User: The target is an Immunity protein 45 domain-containing protein from Gammaproteobacteria.

Target sequence: MTTLLECSNEVFSRGTVFRVRGSYPYEEVVDFMVFETLDEDRRFGLMVTTGYKAGLPLVWLPGESNAECLGLSREWVLANWGKWIYPDCEISQVLVIEGYKPGSHVG

Starting minibinder: GAYTDRQIYALAKREGGSVEGRLAVLDRVAADLPESARARLREIVLLSDENPARSAQEFLAFAEDHRRDPRSDYVAEALNRAFQLMIGQQ

The two are predicted to dock like this:
């Protein structure tokens, strides 16, 4: 687990998790996971994966967010976090998890 | 009588490319909701081009506040999904 600002990833592929402090109606900590869609104009989105809202999409992101078909561009995510993703959490406080692992510890 | 998800999506795809269009879709889809609910949803839609993340978060908060009213909850979720696909298109 690393911070969004310090991670070395240039692309956030499907299954990458952003862990943030949540605002109402989320719990104190909420995870948003990158998922793929069938919509070429909105190829990637973020889905809530924690708490009672788990399974609900947060957002379907515009095509400009794509690093081709590989995932979300880190550069785009940094520049557009507040407008498109979750302004209630400052980008300096966003944690990145490269995905959930079977048998891994859970914090 | 009520609009289905497919009907709401079709209206949004046809008319929802602008904030004005999204407001018109809202007015049709939510016509039977209380005035206070409609007014709040209109404020949320007004944010949708300039602040799509804030708009989506406000839809979520609206849905949670109305979780005991399946009609209002359903309308908010359906509009949010449909409008997100239209925001940012030219």
């Amino acid at each position: 687990m690393t911070t969004l600002l310090e991670c070395s990833n240039e692309v956030f592929s499907r299954g990458t998790v952003f862990r943030v402090r949540g605002s109402y109606p989320y719990e104190e900590v909420v995870d948003f996971m990158v998922f793929e869609t069938l919509d070429e104009d909105r190829r990637f989105g973020l889905m809530v994966t924690t708490g009672y809202k788990a399974g609900l999409p947060l957002v379907w992101l515009p095509g400009e967010s794509n690093a081709e078909c590989l995932g979300l561009s880190r550069e785009w995510v940094l520049a557009n976090w507040g407008k498109w993703i979750y302004p209630d959490c400052e980008i300096s406080q966003v944690l990145v998890i490269e995905g959930y692992k079977p048998g891994s510890h859970v914090g | 009588g009520a609009y289905t998800d497919r009907q709401i999506y079709a209206l949004a795809k046809r008319e929802g490319g602008s904030v004005e269009g999204r407001l018109a879709v809202l007015d049709r889809v939510a016509a039977d909701l209380p005035e206070s609910a409609r007014a709040r949803l209109r404020e949320i839609v007004l944010l949708s081009d300039e602040n799509p993340a804030r708009s989506a978060q406000e839809f979520l908060a609206f849905a949670e506040d109305h979780r005991r009213d399946p009609r209002s909850d359903y309308v908010a979720e359906a509009l949010n999904r449909a409008f997100q696909l239209m925001i940012g298109q030219q």

Reply: All structures and outcomes here are computed predictions about the binding interface, not measurements.

User: Call the best binder so far the template. In which direction does Glu50→Asp + Ala53→Tyr shift its affinity?

Reply: Sharply downward, the prediction says. The binder's Ala53, in helix 4, fits against target Trp84, Ile85 and Pro87, with a backbone-to-backbone hydrogen bond to target Lys83. Binder Glu50, in a loop, only grazes that lysine. The mutant has no reliable bound structure, so its contacts are unknown. Tyrosine may be too bulky where the backbones come so close, though neither swap is tested alone.

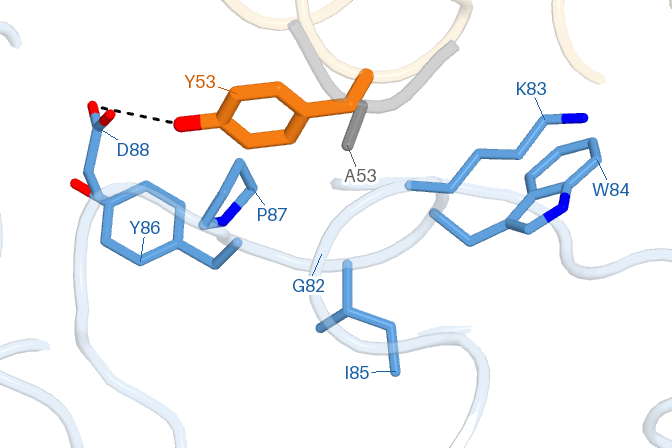
Binder Ala53→Tyr beside target Lys83, Trp84, Ile85 and Pro87, with the old side chain gray, the new one orange and target residues blue. Each close-up shows one of several predicted models, with close polar atoms joined by dashes; the description keeps to bonds found in a majority of the models.

User: Does the Glu64→Thr + Asp65→Glu mutant bind more tightly than the template?

Reply: No, it is predicted to bind far less tightly. In helix 4, binder Glu64 lies against target Tyr24 and Pro25 and forms a salt bridge with target Lys53. The shorter, neutral threonine loses Tyr24 and reduces the bridge to a hydrogen bond. Binder Asp65 hydrogen-bonds to the same tyrosine, whereas the longer glutamate merely rests against it. Both swaps plausibly weaken well-placed polar contacts.

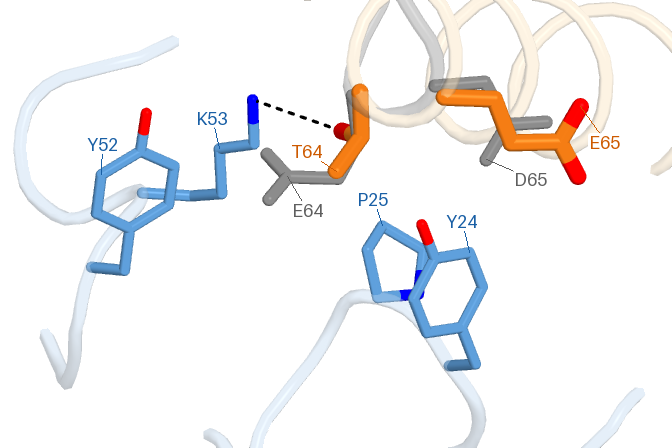
Binder Glu64→Thr + Asp65→Glu with target Tyr24, Pro25, Tyr52 and Lys53.

User: Explain briefly how Pro52→Asp + Arg54→Lys changes binding.

Reply: It severely erodes predicted binding. At the start of helix 4, binder Pro52 sits against target Lys83 and Trp84, while binder Arg54 forms a salt bridge with target Asp88. The mutant cannot be placed on the target with confidence. Lysine keeps the positive charge, so suspicion falls more on replacing a rigid, nonpolar ring with an acid, but that is an inference.

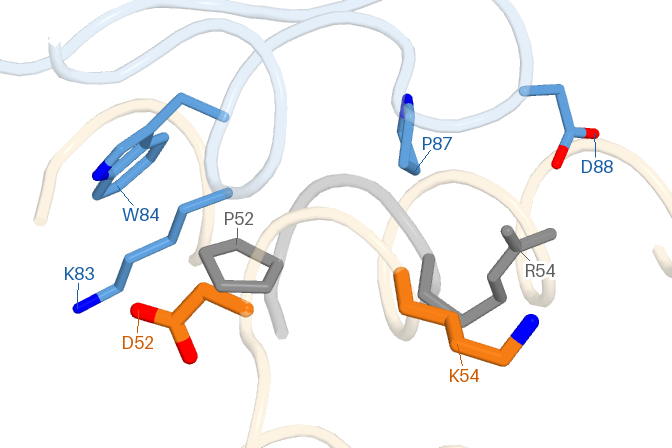
Binder Pro52→Asp + Arg54→Lys, overlaid on the template's pose, with target Lys83, Trp84, Pro87 and Asp88.

User: Imagine a binder differing from the template only by Gln57→Arg + Met86→Phe. How does its affinity compare?

Reply: Its modelled affinity is lower. Binder Gln57, in helix 4, hydrogen-bonds to the backbone of target Tyr24. Arginine instead forms a salt bridge with target Asp88, and binder Arg54 loses its own bridge to that residue, so the new pairing may add little. Binder loop position 86 hardly reaches target Arg42 with either side chain, while neighbouring binder Ile87 loses contact with target Trp84.

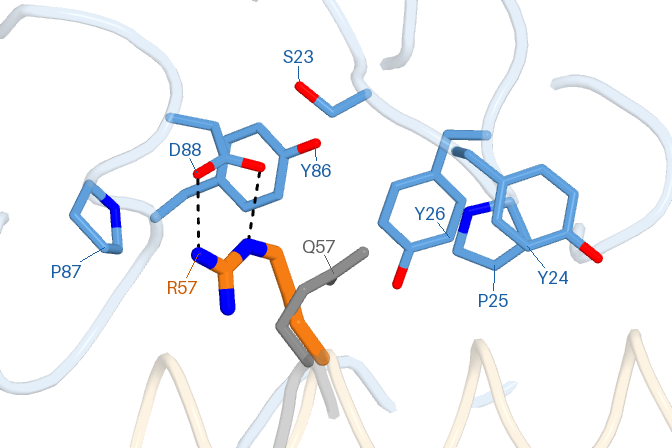
Binder Gln57→Arg with target residues including Tyr24, Pro25 and Asp88.

User: What would you expect from Pro52→Asp + Met86→Trp?

Reply: Expect much weaker binding. No dependable complex emerges. Binder Met86 only skims target Arg42, whereas binder Pro52 rests on target Lys83 and Trp84. Aspartate at 52 again accompanies a large loss, now with a different partner, which suggests that an acid suits this patch poorly.

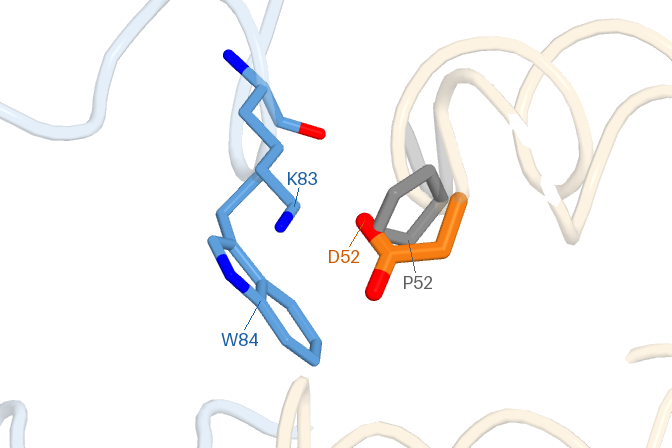
Binder Pro52→Asp, overlaid on the template's pose, with target Lys83 and Trp84.

User: Predict which way Glu50→Ser + Ala53→Ile moves affinity.

Reply: Downward; predicted affinity drops steeply. Binder Glu50 is peripheral, but binder Ala53 nestles against target Trp84, Ile85 and Pro87. The mutant's placement is too uncertain to give new contacts. Isoleucine is nonpolar like alanine, so its larger, branched shape is a plausible problem.

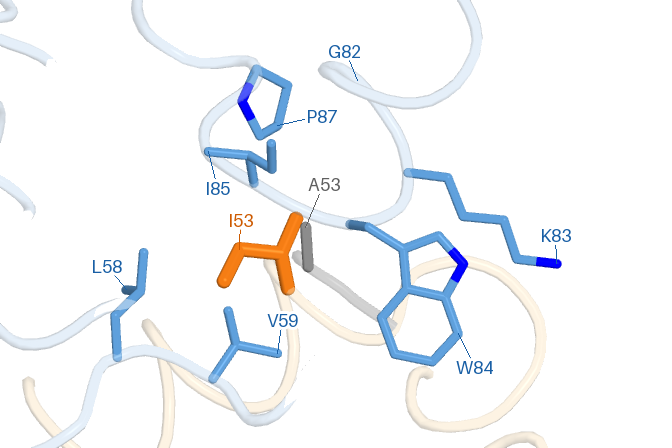
Binder Ala53→Ile among target residues including Lys83, Trp84, Ile85 and Pro87.

User: Does Ala61→Val + Leu85→Lys bind more tightly than the template?

Reply: Yes, more tightly in the prediction, and this mutant becomes the template. Binder position 61, in helix 4, meets target Tyr24 before and after, and binder loop position 85 stays against target Trp60. Valine may cover more of the tyrosine ring, while lysine can lay its hydrocarbon stem along a tryptophan with its charge exposed. The partners are unchanged, so the contacts do not reveal which swap helps.

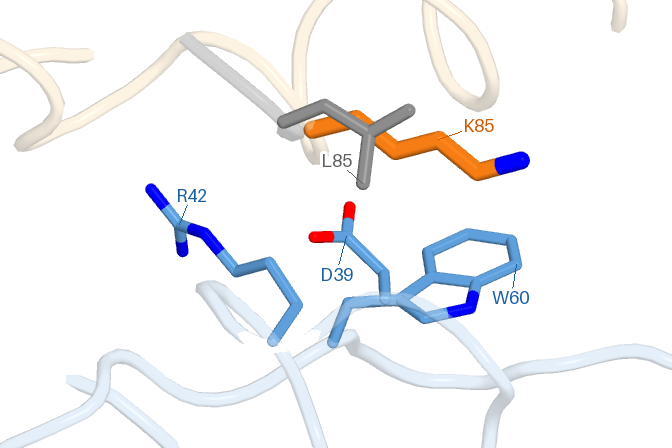
Binder Leu85→Lys with target Asp39, Arg42 and Trp60.

User: What does Asn51→Phe + Ile87→Val do to binding?

Reply: It boosts computed binding, and both swaps join the template. Each lies in a binder loop. Asn51 brushes target Gly82 and Lys83, and phenylalanine brushes only the latter. Valine at 87 keeps isoleucine's contact with target Trp84 and the hydrogen bond from its backbone to target Arg42. Such similar contacts leave the gain unexplained.

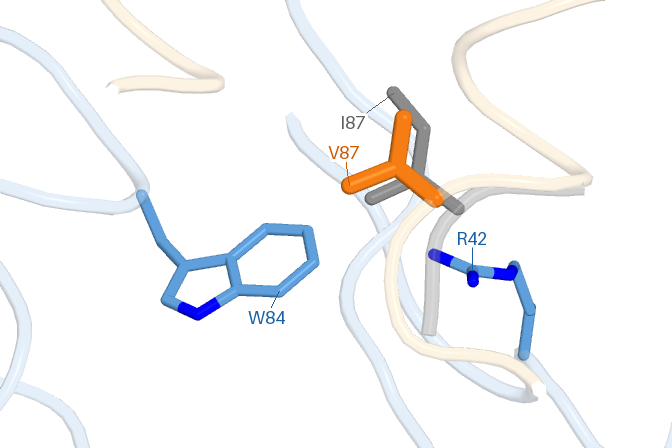
Binder Ile87→Val with target Arg42 and Trp84.

User: Suppose the template carries Leu60→Tyr + Gln89→Ser. How does affinity compare?

Reply: It is predicted to be lower. Binder Leu60, in helix 4, lies against target Pro25, Tyr26 and Lys53. Tyrosine trades these for target Leu56 and Leu58 and a hydrogen bond to the backbone of target Pro57. Binder loop position 89 remains at the fringe of target Arg42. The new hydrogen bond may not repay the loss of leucine's fit.

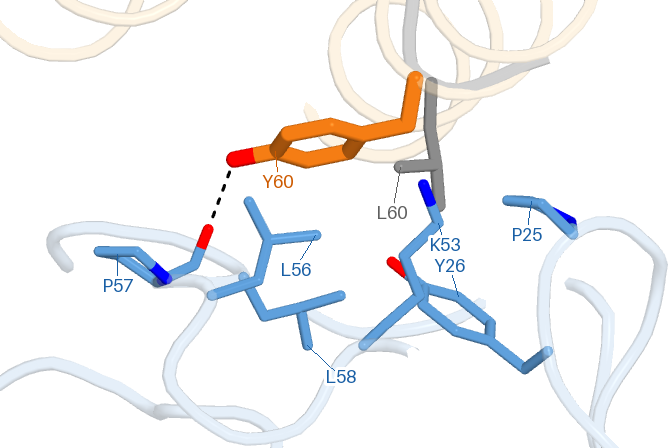
Binder Leu60→Tyr with target Pro25, Tyr26, Lys53, Leu56, Pro57 and Leu58.

User: True or false: Gln57→Arg + Gln84→Arg costs the binder some binding.

Reply: True, modelled binding is reduced. Binder Arg57 again exchanges the hydrogen bond to target Tyr24's backbone for a salt bridge with target Asp88. In helix 5, binder Gln84 hydrogen-bonds to the backbone of target Leu58 and Trp60, and through its own backbone to target Arg42. Arginine bonds to the backbone of target Pro57 and Leu58 and loses the Arg42 link. Binder Arg81 also leaves target Trp60. Either swap could contribute.

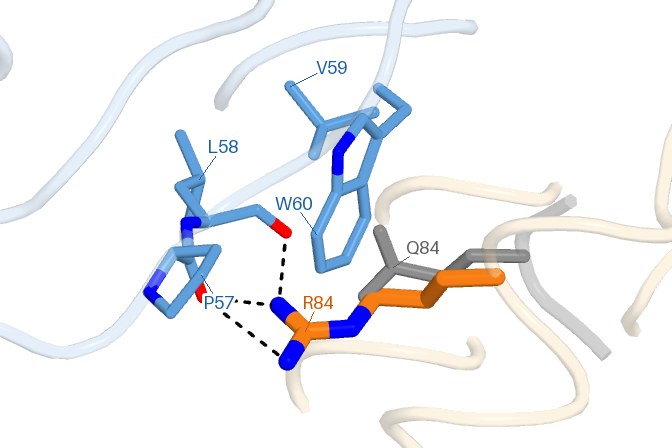
Binder Gln84→Arg with target Pro57, Leu58, Val59 and Trp60.

User: What should happen with Gln57→Phe + Val87→Glu?

Reply: Expect far weaker binding. The prediction settles on no trustworthy arrangement of the pair. Phenylalanine's side chain cannot replace binder Gln57's hydrogen bond to target Tyr24, and glutamate puts a charge where binder Val87 meets target Trp84. Both are plausible costs.

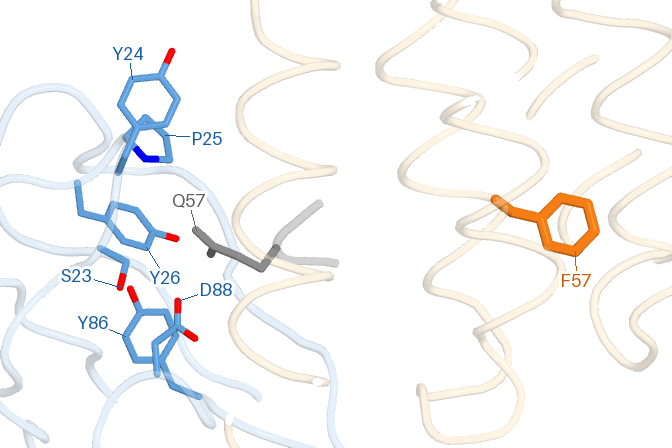
Binder Gln57→Phe, overlaid on the template's pose, with target residues including Tyr24, Tyr26 and Tyr86.

User: In which direction does Pro52→Tyr + Glu64→Ile shift affinity?

Reply: Downward, by a large predicted margin. The swaps remove binder Pro52's compact ring from target Lys83 and Trp84, and binder Glu64's long acidic side chain from beside target Tyr24 and Pro25. Disturbing both parts of helix 4 may unseat it, but without a credible bound structure that remains a guess.

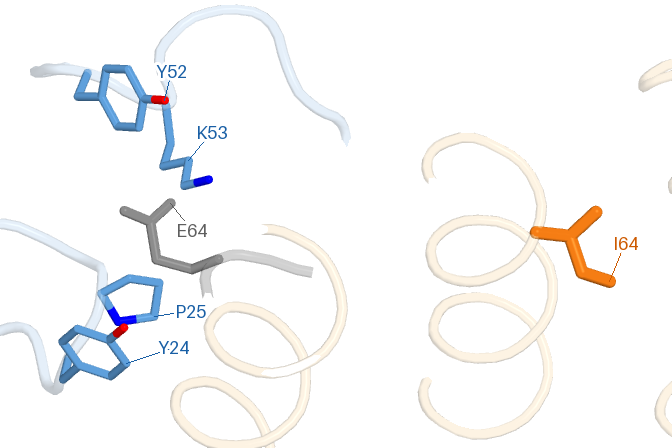
Binder Glu64→Ile, overlaid on the template's pose, with target Tyr24, Pro25, Tyr52 and Lys53.

User: Does the Gln84→Lys + Met86→Phe mutant hold the target more tightly?

Reply: Yes, it is predicted to, and it becomes the template. Binder Lys84 hydrogen-bonds to the backbone of target Pro57 and Leu58, where glutamine uses Leu58 and Trp60. It lies along target Leu58 and Trp60 and, unlike arginine, retains its backbone bond to target Arg42. A flexible stem with a positive tip plausibly suits this nonpolar surface edged with carbonyls. The gain comes despite binder Arg81 leaving target Trp60 and binder Val87 leaving target Trp84. Binder Phe86 scarcely meets Arg42, though its contribution cannot be separated.

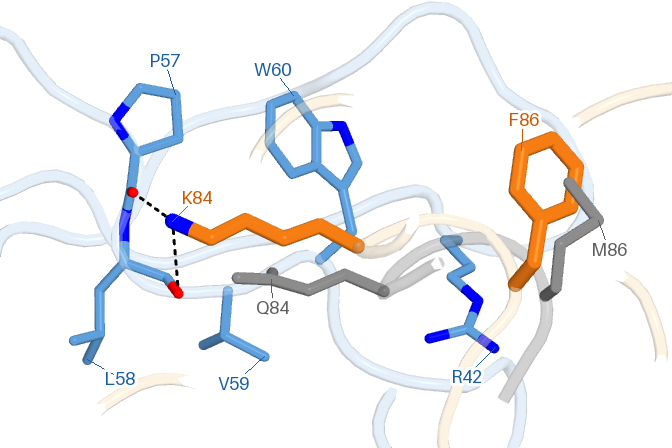
Binder Gln84→Lys + Met86→Phe with target Arg42, Pro57, Leu58, Val59 and Trp60.

User: Briefly, how does Glu64→Tyr + Lys84→Tyr affect binding?

Reply: It greatly erodes computed binding. In the template, binder Glu64 rests on target Tyr24 and Pro25, and binder Lys84 bonds to the backbone of target Pro57 and Leu58. Stiff aromatic rings may be unable to follow the paths of those flexible side chains. The mutant's position is too uncertain to check this.

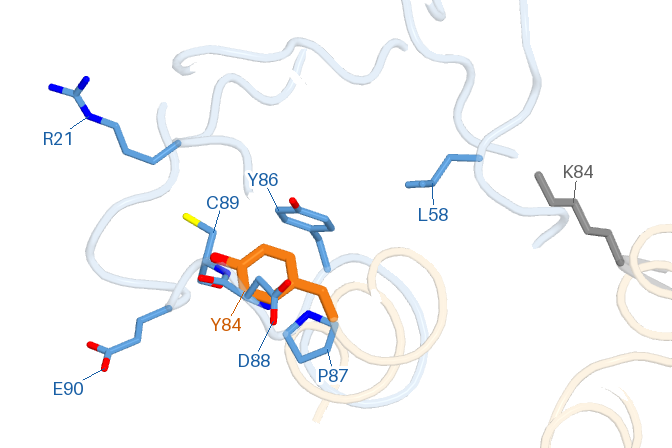
Binder Lys84→Tyr, overlaid on the template's pose, with target residues including Leu58, Tyr86 and Asp88.

User: Picture the template with only Ala53→Leu + Leu60→Met changed. How does its affinity compare?

Reply: Predicted affinity is far lower, and no convincing complex forms. Methionine might disturb binder Leu60's fit against target Pro25 and Tyr26. However, tyrosine, isoleucine and now leucine at binder position 53 all accompany large losses, suggesting little spare room beside target Trp84, Ile85 and Pro87.

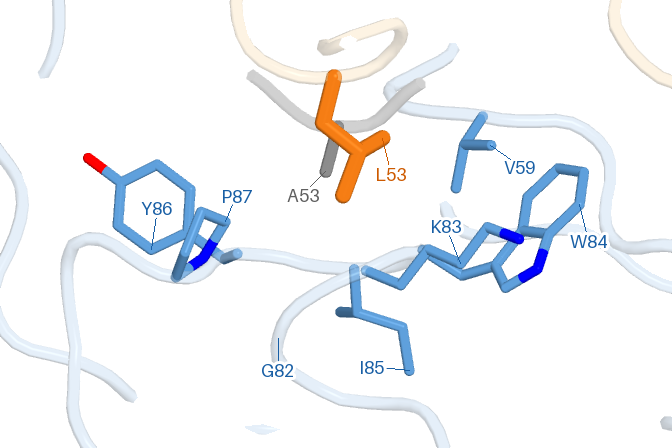
Binder Ala53→Leu among target residues including Lys83, Trp84, Ile85 and Pro87.

User: True or false: Glu50→Asp + Glu77→Arg costs some binding.

Reply: True, and the predicted loss is large, with no reliable bound arrangement. Binder Glu50 only grazes target Lys83, and binder Glu77, in helix 5, only grazes target Lys53, so direct contacts explain little. Reversing a charge near that lysine could cause repulsion, or the swaps could disturb the binder's own shape.

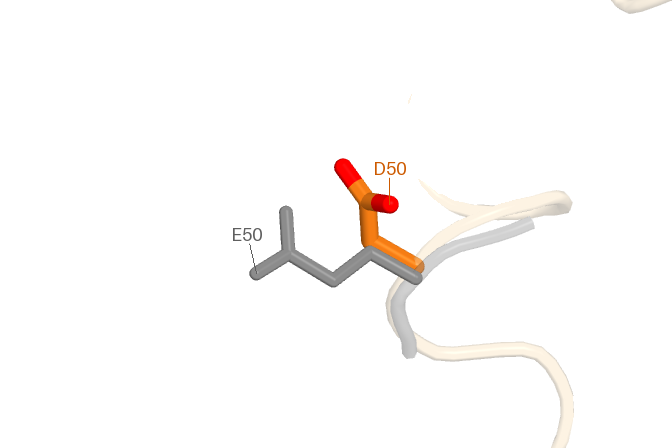
Binder Glu50→Asp, with no target residue close enough to be drawn.

User: What do you expect from Gly88→Ser + Gln89→Thr?

Reply: Expect weaker binding. In the binder's terminal loop, Gly88 skims target Lys83 and Trp84, while serine skims only Trp84. Threonine at 89 replaces a marginal contact with target Arg42 by settling against target Pro62. These contacts do not account for the drop, though the loop may need glycine's flexibility.

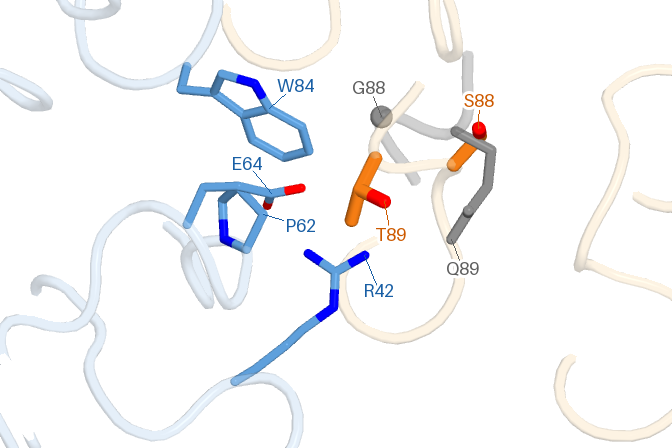
Binder Gly88→Ser + Gln89→Thr with target Arg42, Pro62, Glu64 and Trp84.

User: Predict the direction of the affinity shift for Gln57→Met + Gly88→Gln.

Reply: Downward; modelled affinity falls a long way. Binder Met57 gives up the hydrogen bond to target Tyr24's backbone and leans on target Tyr86, Pro87 and Asp88. Binder Gln88 makes fuller contact than glycine, against target Pro62 and Trp84. The added contact apparently fails to offset the lost bond, a less flexible loop, or both.

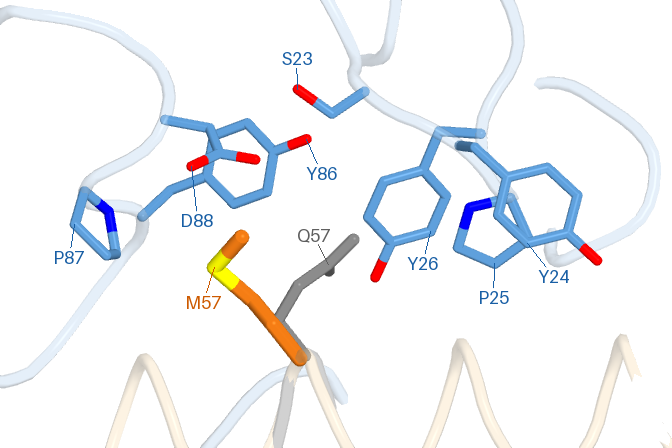
Binder Gln57→Met with target residues including Tyr24, Tyr86, Pro87 and Asp88.

User: Which design comes out best overall?

Reply: The template carrying Asn51→Phe + Ala61→Val + Gln84→Lys + Leu85→Lys + Met86→Phe + Ile87→Val. It is predicted to bind far better than the starting design, with a confidently modelled interface.

Final sequence: GAYTDRQIYALAKREGGSVEGRLAVLDRVAADLPESARARLREIVLLSDEFPARSAQEFLVFAEDHRRDPRSDYVAEALNRAFKKFVGQQ

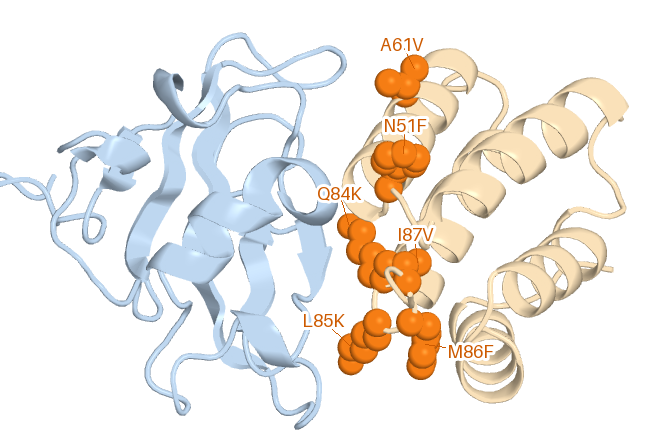
The whole final complex, with the target pale blue, the binder pale orange and side chains that differ from the start as orange spheres.

User: What does this target want from a binder?

Reply: The predictions favor a closely fitted helix 4, although paired swaps make each residue's role an inference. At one end, they favor compact binder Pro52 and Ala53 against the target's Lys83 and Trp84 region. Along the target's Tyr24 to Tyr26 loop, they favor binder Gln57 and Asp65 for hydrogen bonds, aliphatic Leu60 and Val61 for nonpolar contact, and the long Glu64. Further on, they favor binder Lys84 and Lys85 against target Trp60, with Lys84 reaching the backbone of target Pro57 and Leu58, and the backbones of binder residues 84, 85 and 87 bonding to target Arg42.

On the binder, the predictions argue against bulk at 53, an acid or aromatic at 52, and replacing Gln57, Leu60, Glu64 or Gly88 with the residues tried. They generally favor keeping the close fit and hydrogen bonds to the target's backbone over trading them for a new salt bridge or a larger side chain.